# Side-chain swaps in a minibinder against ribosome-binding factor A

The target is ribosome-binding factor A from the Parcubacteria group.

Target sequence: MYRIEKVNSLLTEEVAKILLKELEFPRGVLVSVTHAEATPDMREAKIFISVLPFEKHPRILEILGKNIYWIQQILNKRLVMRPMPKIIFKIDSSIEEMDNLNRLLLNNDK

Starting binder sequence: MPELEREVNLRMLRNFAKHAVSAGPERYEEIVRNVERYLEESPYGDELRRAFAEMIREAEAAQ

Co-folded model of the target and the binder:
Amino acid sequence: MYRIEKVNSLLTEEVAKILLKELEFPRGVLVSVTHAEATPDMREAKIFISVLPFEKHPRILEILGKNIYWIQQILNKRLVMRPMPKIIFKIDSSIEEMDNLNRLLLNNDK
Amino acid sequence: MPELEREVNLRMLRNFAKHAVSAGPERYEEIVRNVERYLEESPYGDELRRAFAEMIREAEAAQ
């Protein structure tokens, strides 16, 4: 019983636990998983994250990329799916939209 | 605070409050300390700190 919506929910929750429990991020930087989007064939899944403050997102993506194999192995042990999606981290678009809007507001203030 | 920025901050703080309450004492302190560091540098830190404290209480009551 692996509807795509259930798969996305499971990925979101389990990846969030892995990031919180198994990784160390820079002090004062908040990293959260907002949602996941698995492909219909379940070979890949995008894991969307939010990073605050926003300017720290390149550093966080670098950390996730350096640990991606290890994160994938933990995830594979926690979930029983066939096939198990290969995860790819992406920045949540609402964070990007916030950054764009803030830049527009700052340009208008002066 | 712009409404989108407020929504993103509140959503993230609620997520961290839920995780902190469920993570056990050592992880609770680590999570809370990191949130406080973020809030200390935020121009909206006082408002967000009050919201976070309420979210912690809500998460504790839900257990």

Every structure and every change in binding described here is computed, and none is measured.

1. The first step combines E7R, A23L and R37A. The binder's Glu7 and Ala23 make no steady contact with the target, while its Arg37 lies against target Arg27, putting like charges side by side. With these swaps in place, the target is predicted to be engaged far better than by the starting design. The new Leu23 rests on target Leu20, Ala37 still touches target Arg27, and binder Glu40 gains a salt bridge to that arginine; Arg7 has no steady partner. Relief of charge repulsion and added hydrophobic contact probably help, though no swap can be credited alone. All three are carried forward.

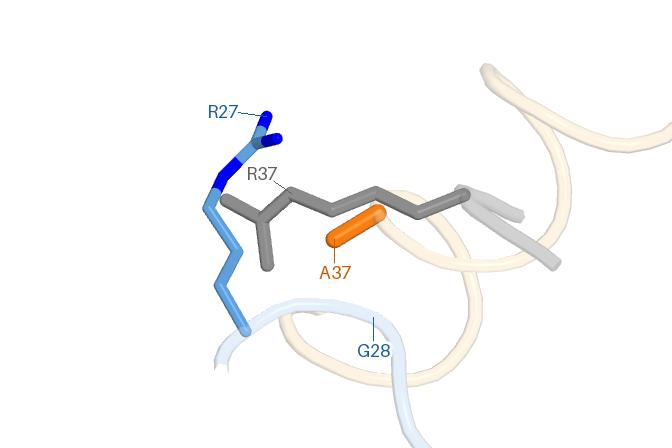
R37A beside target Arg27 and Gly28, with the old side chain in gray, the new one in orange and the target's residues in blue. Each close-up shows one of several predicted models, with close polar atoms joined by dashes; the text counts only contacts that most of the models share.

2. I31E replaces an isoleucine in the binder's second helix that sits against target Leu20. The variant's predicted binding is weaker than that of the best design so far. Glu31 still reaches Leu20, and binder His19 gains a hydrogen bond to target Glu13, but binder Val8 loses target Leu52. A carboxylate probably pays a price for shedding water beside a leucine that offers nothing polar in return. Ile31 stays.

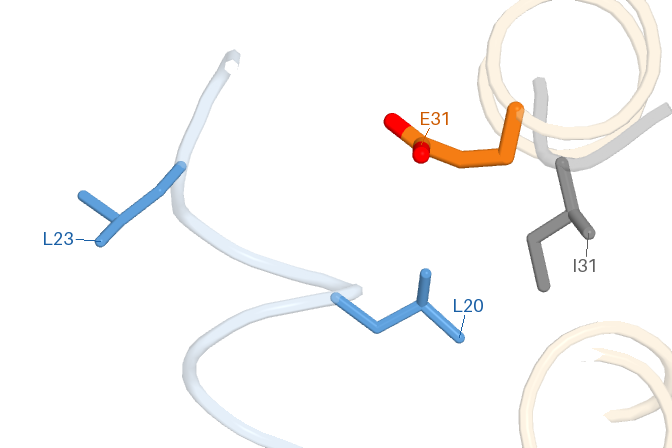
I31E with target Leu20 and Leu23.

3. N9A shortens an asparagine in the binder's first helix that only grazes target Leu52. Modelled binding after N9A is stronger. Ala9 is just as marginal a contact, but the binder's Glu5 and Val8 now reach target Phe54, and its Met12 reaches target Val31. Alanine favors a helix more than asparagine does, so it may steady this stretch and let its neighbors settle onto the target. The swap is kept.

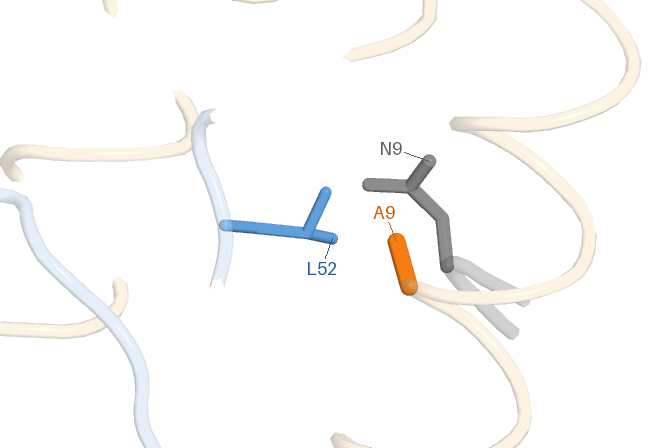
N9A with target Leu52.

4. Y38L exchanges a second-helix tyrosine that spreads across target Gly28, Leu30, Leu52 and Pro53. For Y38L, computed binding to the target is far lower. Leu38 holds only the target leucines, and binder Asn34 loses its hydrogen bond to the backbone of target Val29, although binder Val35 picks up Leu30. Hydrophobicity alone seems insufficient here: the broad ring covers a surface that leucine cannot span. Tyr38 stays.

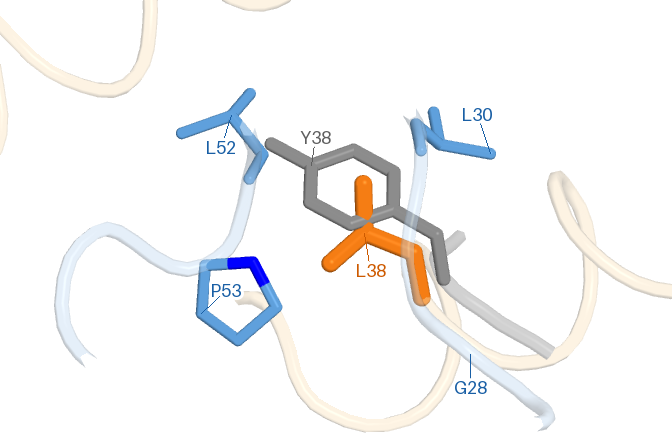
Y38L with target Gly28, Leu30, Leu52 and Pro53.

5. This step joins L23I, E30H and E40D. Beforehand, binder Leu23 touches target Lys21, binder Glu30 lies near the like-charged target Glu24, and binder Glu40 forms a salt bridge with target Arg27. When the trio is tried, binding holds about steady, per the model. Ile23 touches target Leu20 and Lys21, His30 rests on Glu24, and the shorter Asp40 has no steady contact. Easing one repulsion may offset losing the salt bridge, or each swap may simply matter little. None is kept.

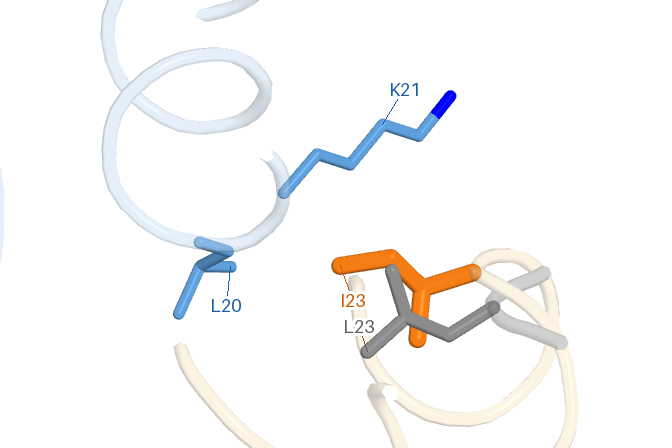
L23I with target Leu20 and Lys21.

6. V8F enlarges a first-helix valine nestled among target Leu52, Phe54 and Ile95. With V8F in place, the modelled binder engages the target less well than the best design so far does. Of those partners, Phe8 retains only Ile95, and binder Leu4 shifts from target Glu96 to Met98. The ring is probably too bulky for the space that valine fills, so a larger hydrophobic residue ends up touching less. Val8 stays.

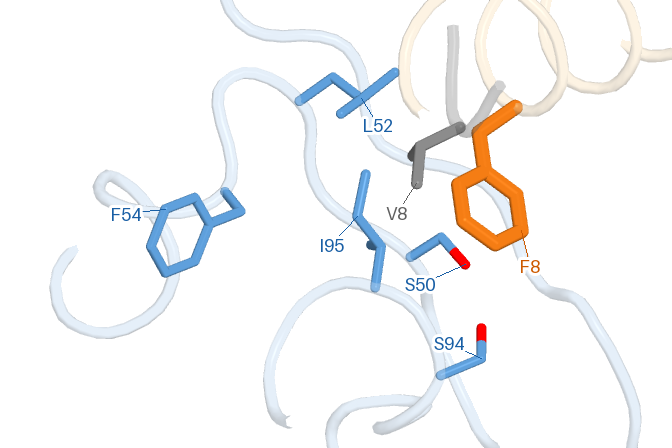
V8F with target Ser50, Leu52, Phe54, Ser94 and Ile95.

7. F16I replaces a first-helix phenylalanine in contact with target Leu20, Leu30 and Val31. This variant's binding is predicted to be stronger than that of the best design so far. Ile16 itself touches only Leu30, but binder Met12 adds target Val51 and binder Leu23 regains target Leu20. The smaller side chain may let the surrounding residues fit more closely, a reason to judge a swap by its neighbors as well as by its own contacts. Ile16 is carried forward.

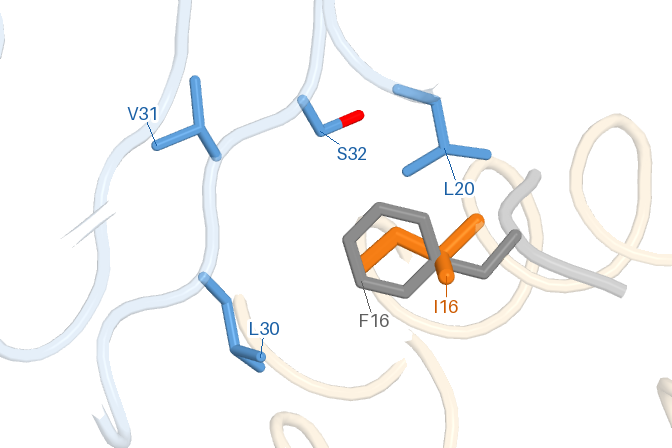
F16I with target Leu20, Leu30, Val31 and Ser32.

8. I31E is now made in the design carrying Ile16, where binder Ile31 still leans on target Leu20. Predicted binding after the swap is weaker. Glu31 keeps that contact, but binder His19 loses target Lys17 and binder Leu23 loses target Lys21. The side effects differ from those in step 2 while the outcome repeats, which points to the shared feature, a charge against a leucine, as the likely cause. Ile31 is retained.

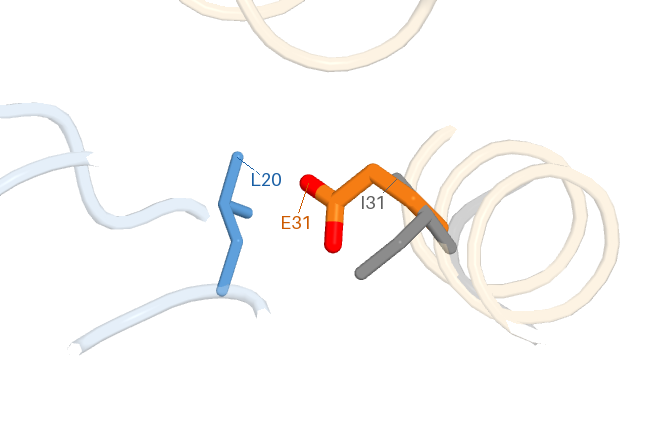
I31E with target Leu20.

9. K18H alters a first-helix lysine that forms a salt bridge with target Glu13. For K18H, expected binding to the target is roughly steady. His18 makes a hydrogen bond to the same glutamate, and binder Arg27 gains contact with target Lys21. One polar interaction apparently stands in for another, so a full positive charge may be unnecessary here. The best design so far keeps Lys18.

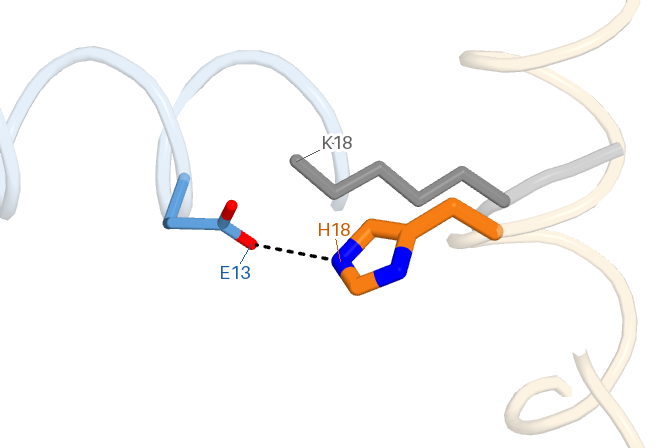
K18H with target Glu13.

10. N15D puts an acid in place of a first-helix asparagine that is hydrogen-bonded to target Ser32. With N15D tried, binding stays about level, according to the model. Asp15 still touches Ser32 but without the hydrogen bond, and binder Val8 slips off target Phe54. That bond seems to contribute little, perhaps because water can satisfy the serine equally well. Asn15 stays.

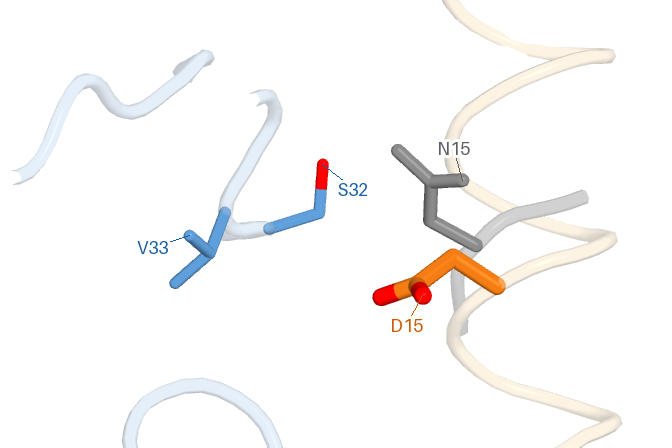
N15D with target Ser32 and Val33.

11. L13W enlarges a first-helix leucine that only brushes target Leu30. With L13W in place, predicted engagement of the target is poorer than for the best design so far. Trp13 settles on Leu30, and binder Glu5 gains a hydrogen bond to the backbone of target Phe54. Meanwhile binder Ile16 loses Leu30 and binder Met12 loses target Val31. The large indole may win its contact by disturbing neighbors that already fit well. The swap is dropped.

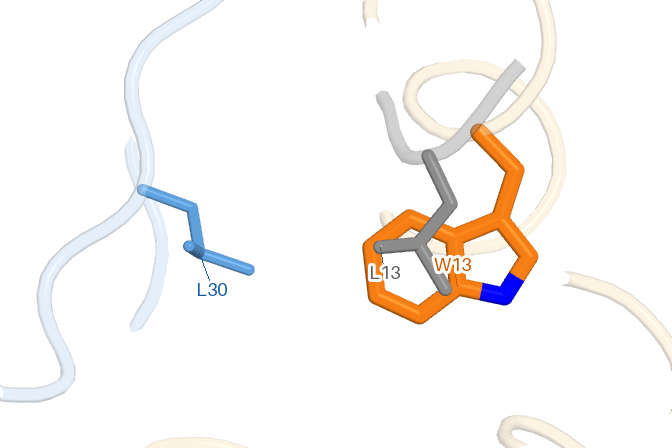
L13W with target Leu30.

12. M1E, R11V and N34E come together. Binder Met1 grazes target Arg103, binder Arg11 lies on target Ile95, and binder Asn34 hydrogen-bonds to the backbone of target Gly28 and Val29. The combined variant's computed binding is far weaker than that of the best design so far. Glu1 has no steady partner, Val11 still touches Ile95, and Glu34 merely skims target Leu30. Losing the backbone bonds is a plausible cause, since glutamate cannot donate hydrogen bonds as an amide does, but this step does not separate the three swaps. All are discarded.

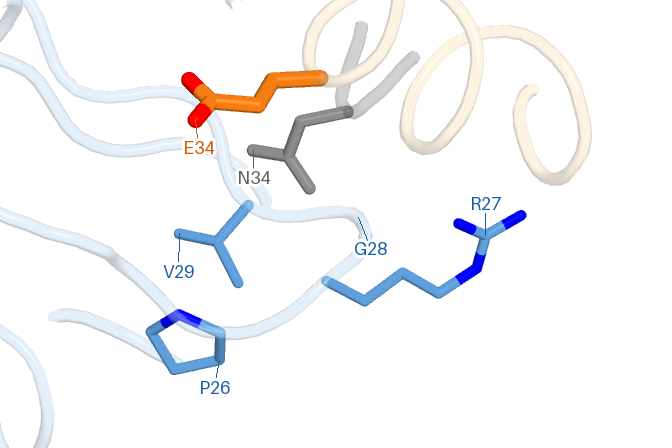
N34E with target Pro26, Arg27, Gly28 and Val29.

13. L4R replaces a leucine near the start of the first helix that touches target Ile95 and Glu96. Modelled binding after L4R is about the same. Arg4 makes only glancing contact with target Ser94, while binder Val35 gains target Leu30. The leucine's contacts may be worth little at this edge of the interface, where an arginine could point into water. Leu4 remains.

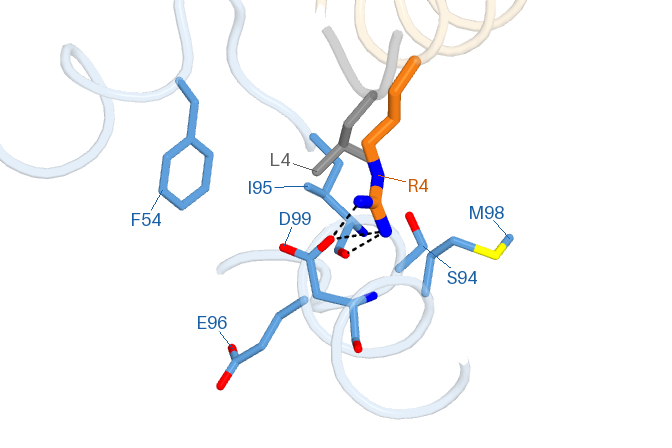
L4R with target Phe54, Ser94, Ile95, Glu96, Met98 and Asp99.

14. This step combines R7P, L23A and E30W. Binder Arg7 by now forms a salt bridge with target Asp99, binder Leu23 covers target Leu20 and Lys21, and binder Glu30 sits near target Glu24. For this combination, predicted binding is lower. Pro7 has no steady contact, Ala23 keeps only Lys21, and Trp30 lies on Glu24; the binder's Glu5 and Val8 both lose target Phe54. Proline may distort the first helix as well as removing the salt bridge, and alanine gives up hydrophobic contact, but the share of each is unknown. None is carried forward.

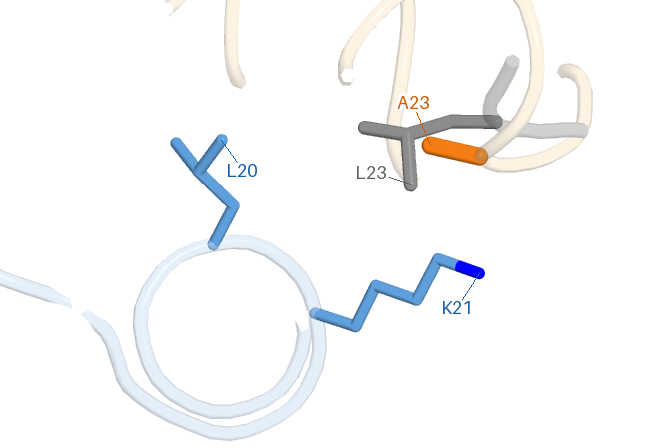
L23A with target Leu20 and Lys21.

15. Y38L is made again, this time alongside Ile16, with binder Tyr38 still spanning target Gly28, Leu30, Leu52 and Pro53. When it is tried, binding drops sharply, per the model. Leu38 keeps Gly28 and Leu30 and misses Leu52 and Pro53. Here, as in step 4, leucine covers only part of the patch and leaves Pro53 untouched, which suggests that the ring's reach matters. Tyr38 is retained.

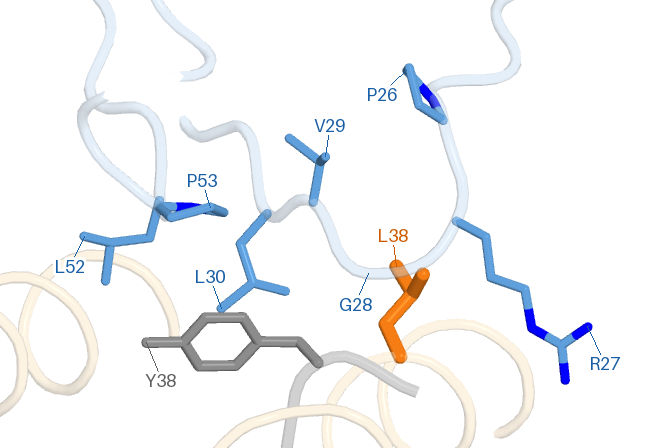
Y38L with the target loop from Pro26 to Val29 and target Leu30, Leu52 and Pro53.

16. N34Y changes only the binder asparagine that hydrogen-bonds to the backbone of target Gly28 and Val29. With N34Y in place, the target is expected to be engaged less well than by the best design so far. Tyr34 bonds to the backbone of target Val29 and Val31 and rests on Val29 and Leu30. However, binder Ile16 loses target Leu30, and binder Arg27 loses its hydrogen bond to the backbone of target Leu23. The ring seems to make its bonds at its neighbors' expense, whereas the compact amide fits without crowding. Asn34 stays.

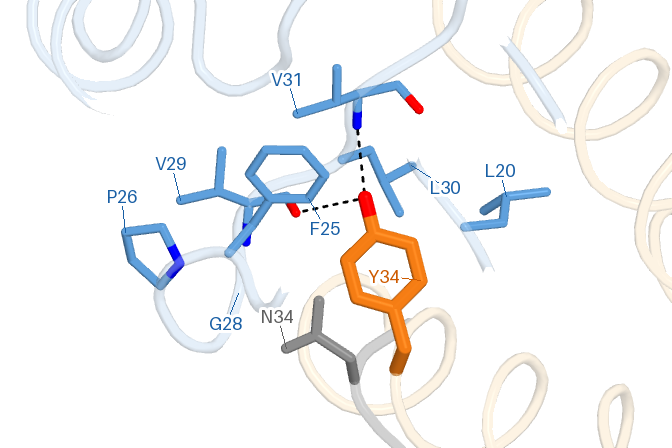
N34Y with nearby target residues, including Gly28, Val29, Leu30 and Val31.

17. V35I slightly enlarges a second-helix valine that scarcely reaches target Leu30. The variant's predicted binding is on par with that of the best design so far. Ile35 now sits against Leu30, while binder Ile16 loses its contact with that same leucine. One contact appears to be traded for another, and the swap is not kept.

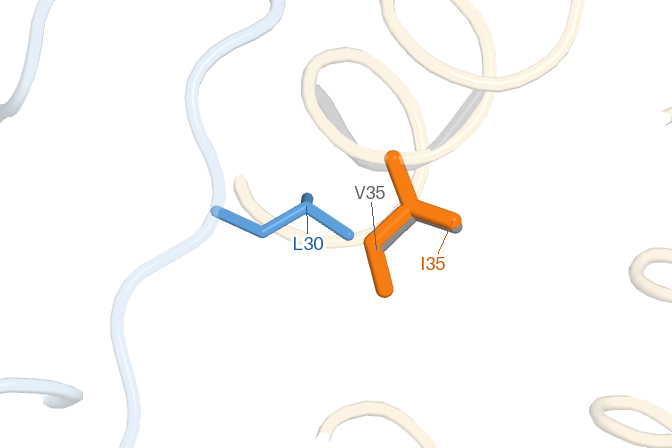
V35I with target Leu30.

The overall best design comes from step 7. It carries E7R, N9A, F16I, A23L and R37A, its interface is modelled with confidence, and it is predicted to bind far better than the start.

Final binder sequence: MPELERRVALRMLRNIAKHAVSLGPERYEEIVRNVEAYLEESPYGDELRRAFAEMIREAEAAQ

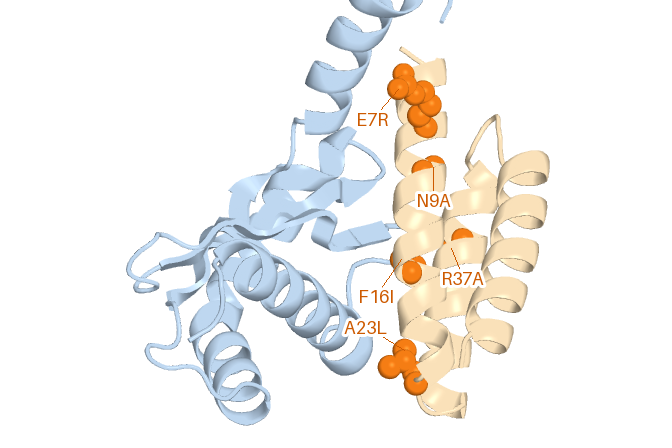
The whole final complex, with the target in pale blue, the binder in pale orange and the side chains that differ from the start as orange spheres.

The predictions favor a binder that covers the target's hydrophobic strand surface around Leu30 and Leu52 with closely fitted side chains. The clearest preference is for a broad ring at binder position 38, where tyrosine spans target Gly28 and Pro53 as well as both leucines. Beside it, binder position 34 favors a compact amide that bonds to the backbone of the target's loop. In the binder's first helix, modest size does well: valine at 8, alanine at 9 and isoleucine at 16. These surround Met12, which lies across the target's strands and looks central, although it is never varied.

Around target Leu20, the predictions favor aliphatic side chains at binder position 31 and, on the evidence of combined swaps only, at 23. Near target Arg27, a small neutral residue at binder position 37 with glutamate at 40 looks suitable, with the same caveat. Binder positions 4, 15, 18 and 35 tolerate the alternatives tried. The predictions argue against an acid at 31, leucine at 38, and bulky aromatics at 8, 13 or 34, and they prefer isoleucine to phenylalanine at 16. More tentatively, they also advise avoiding a positive charge at 37, an acid at 34 and a proline within the first helix.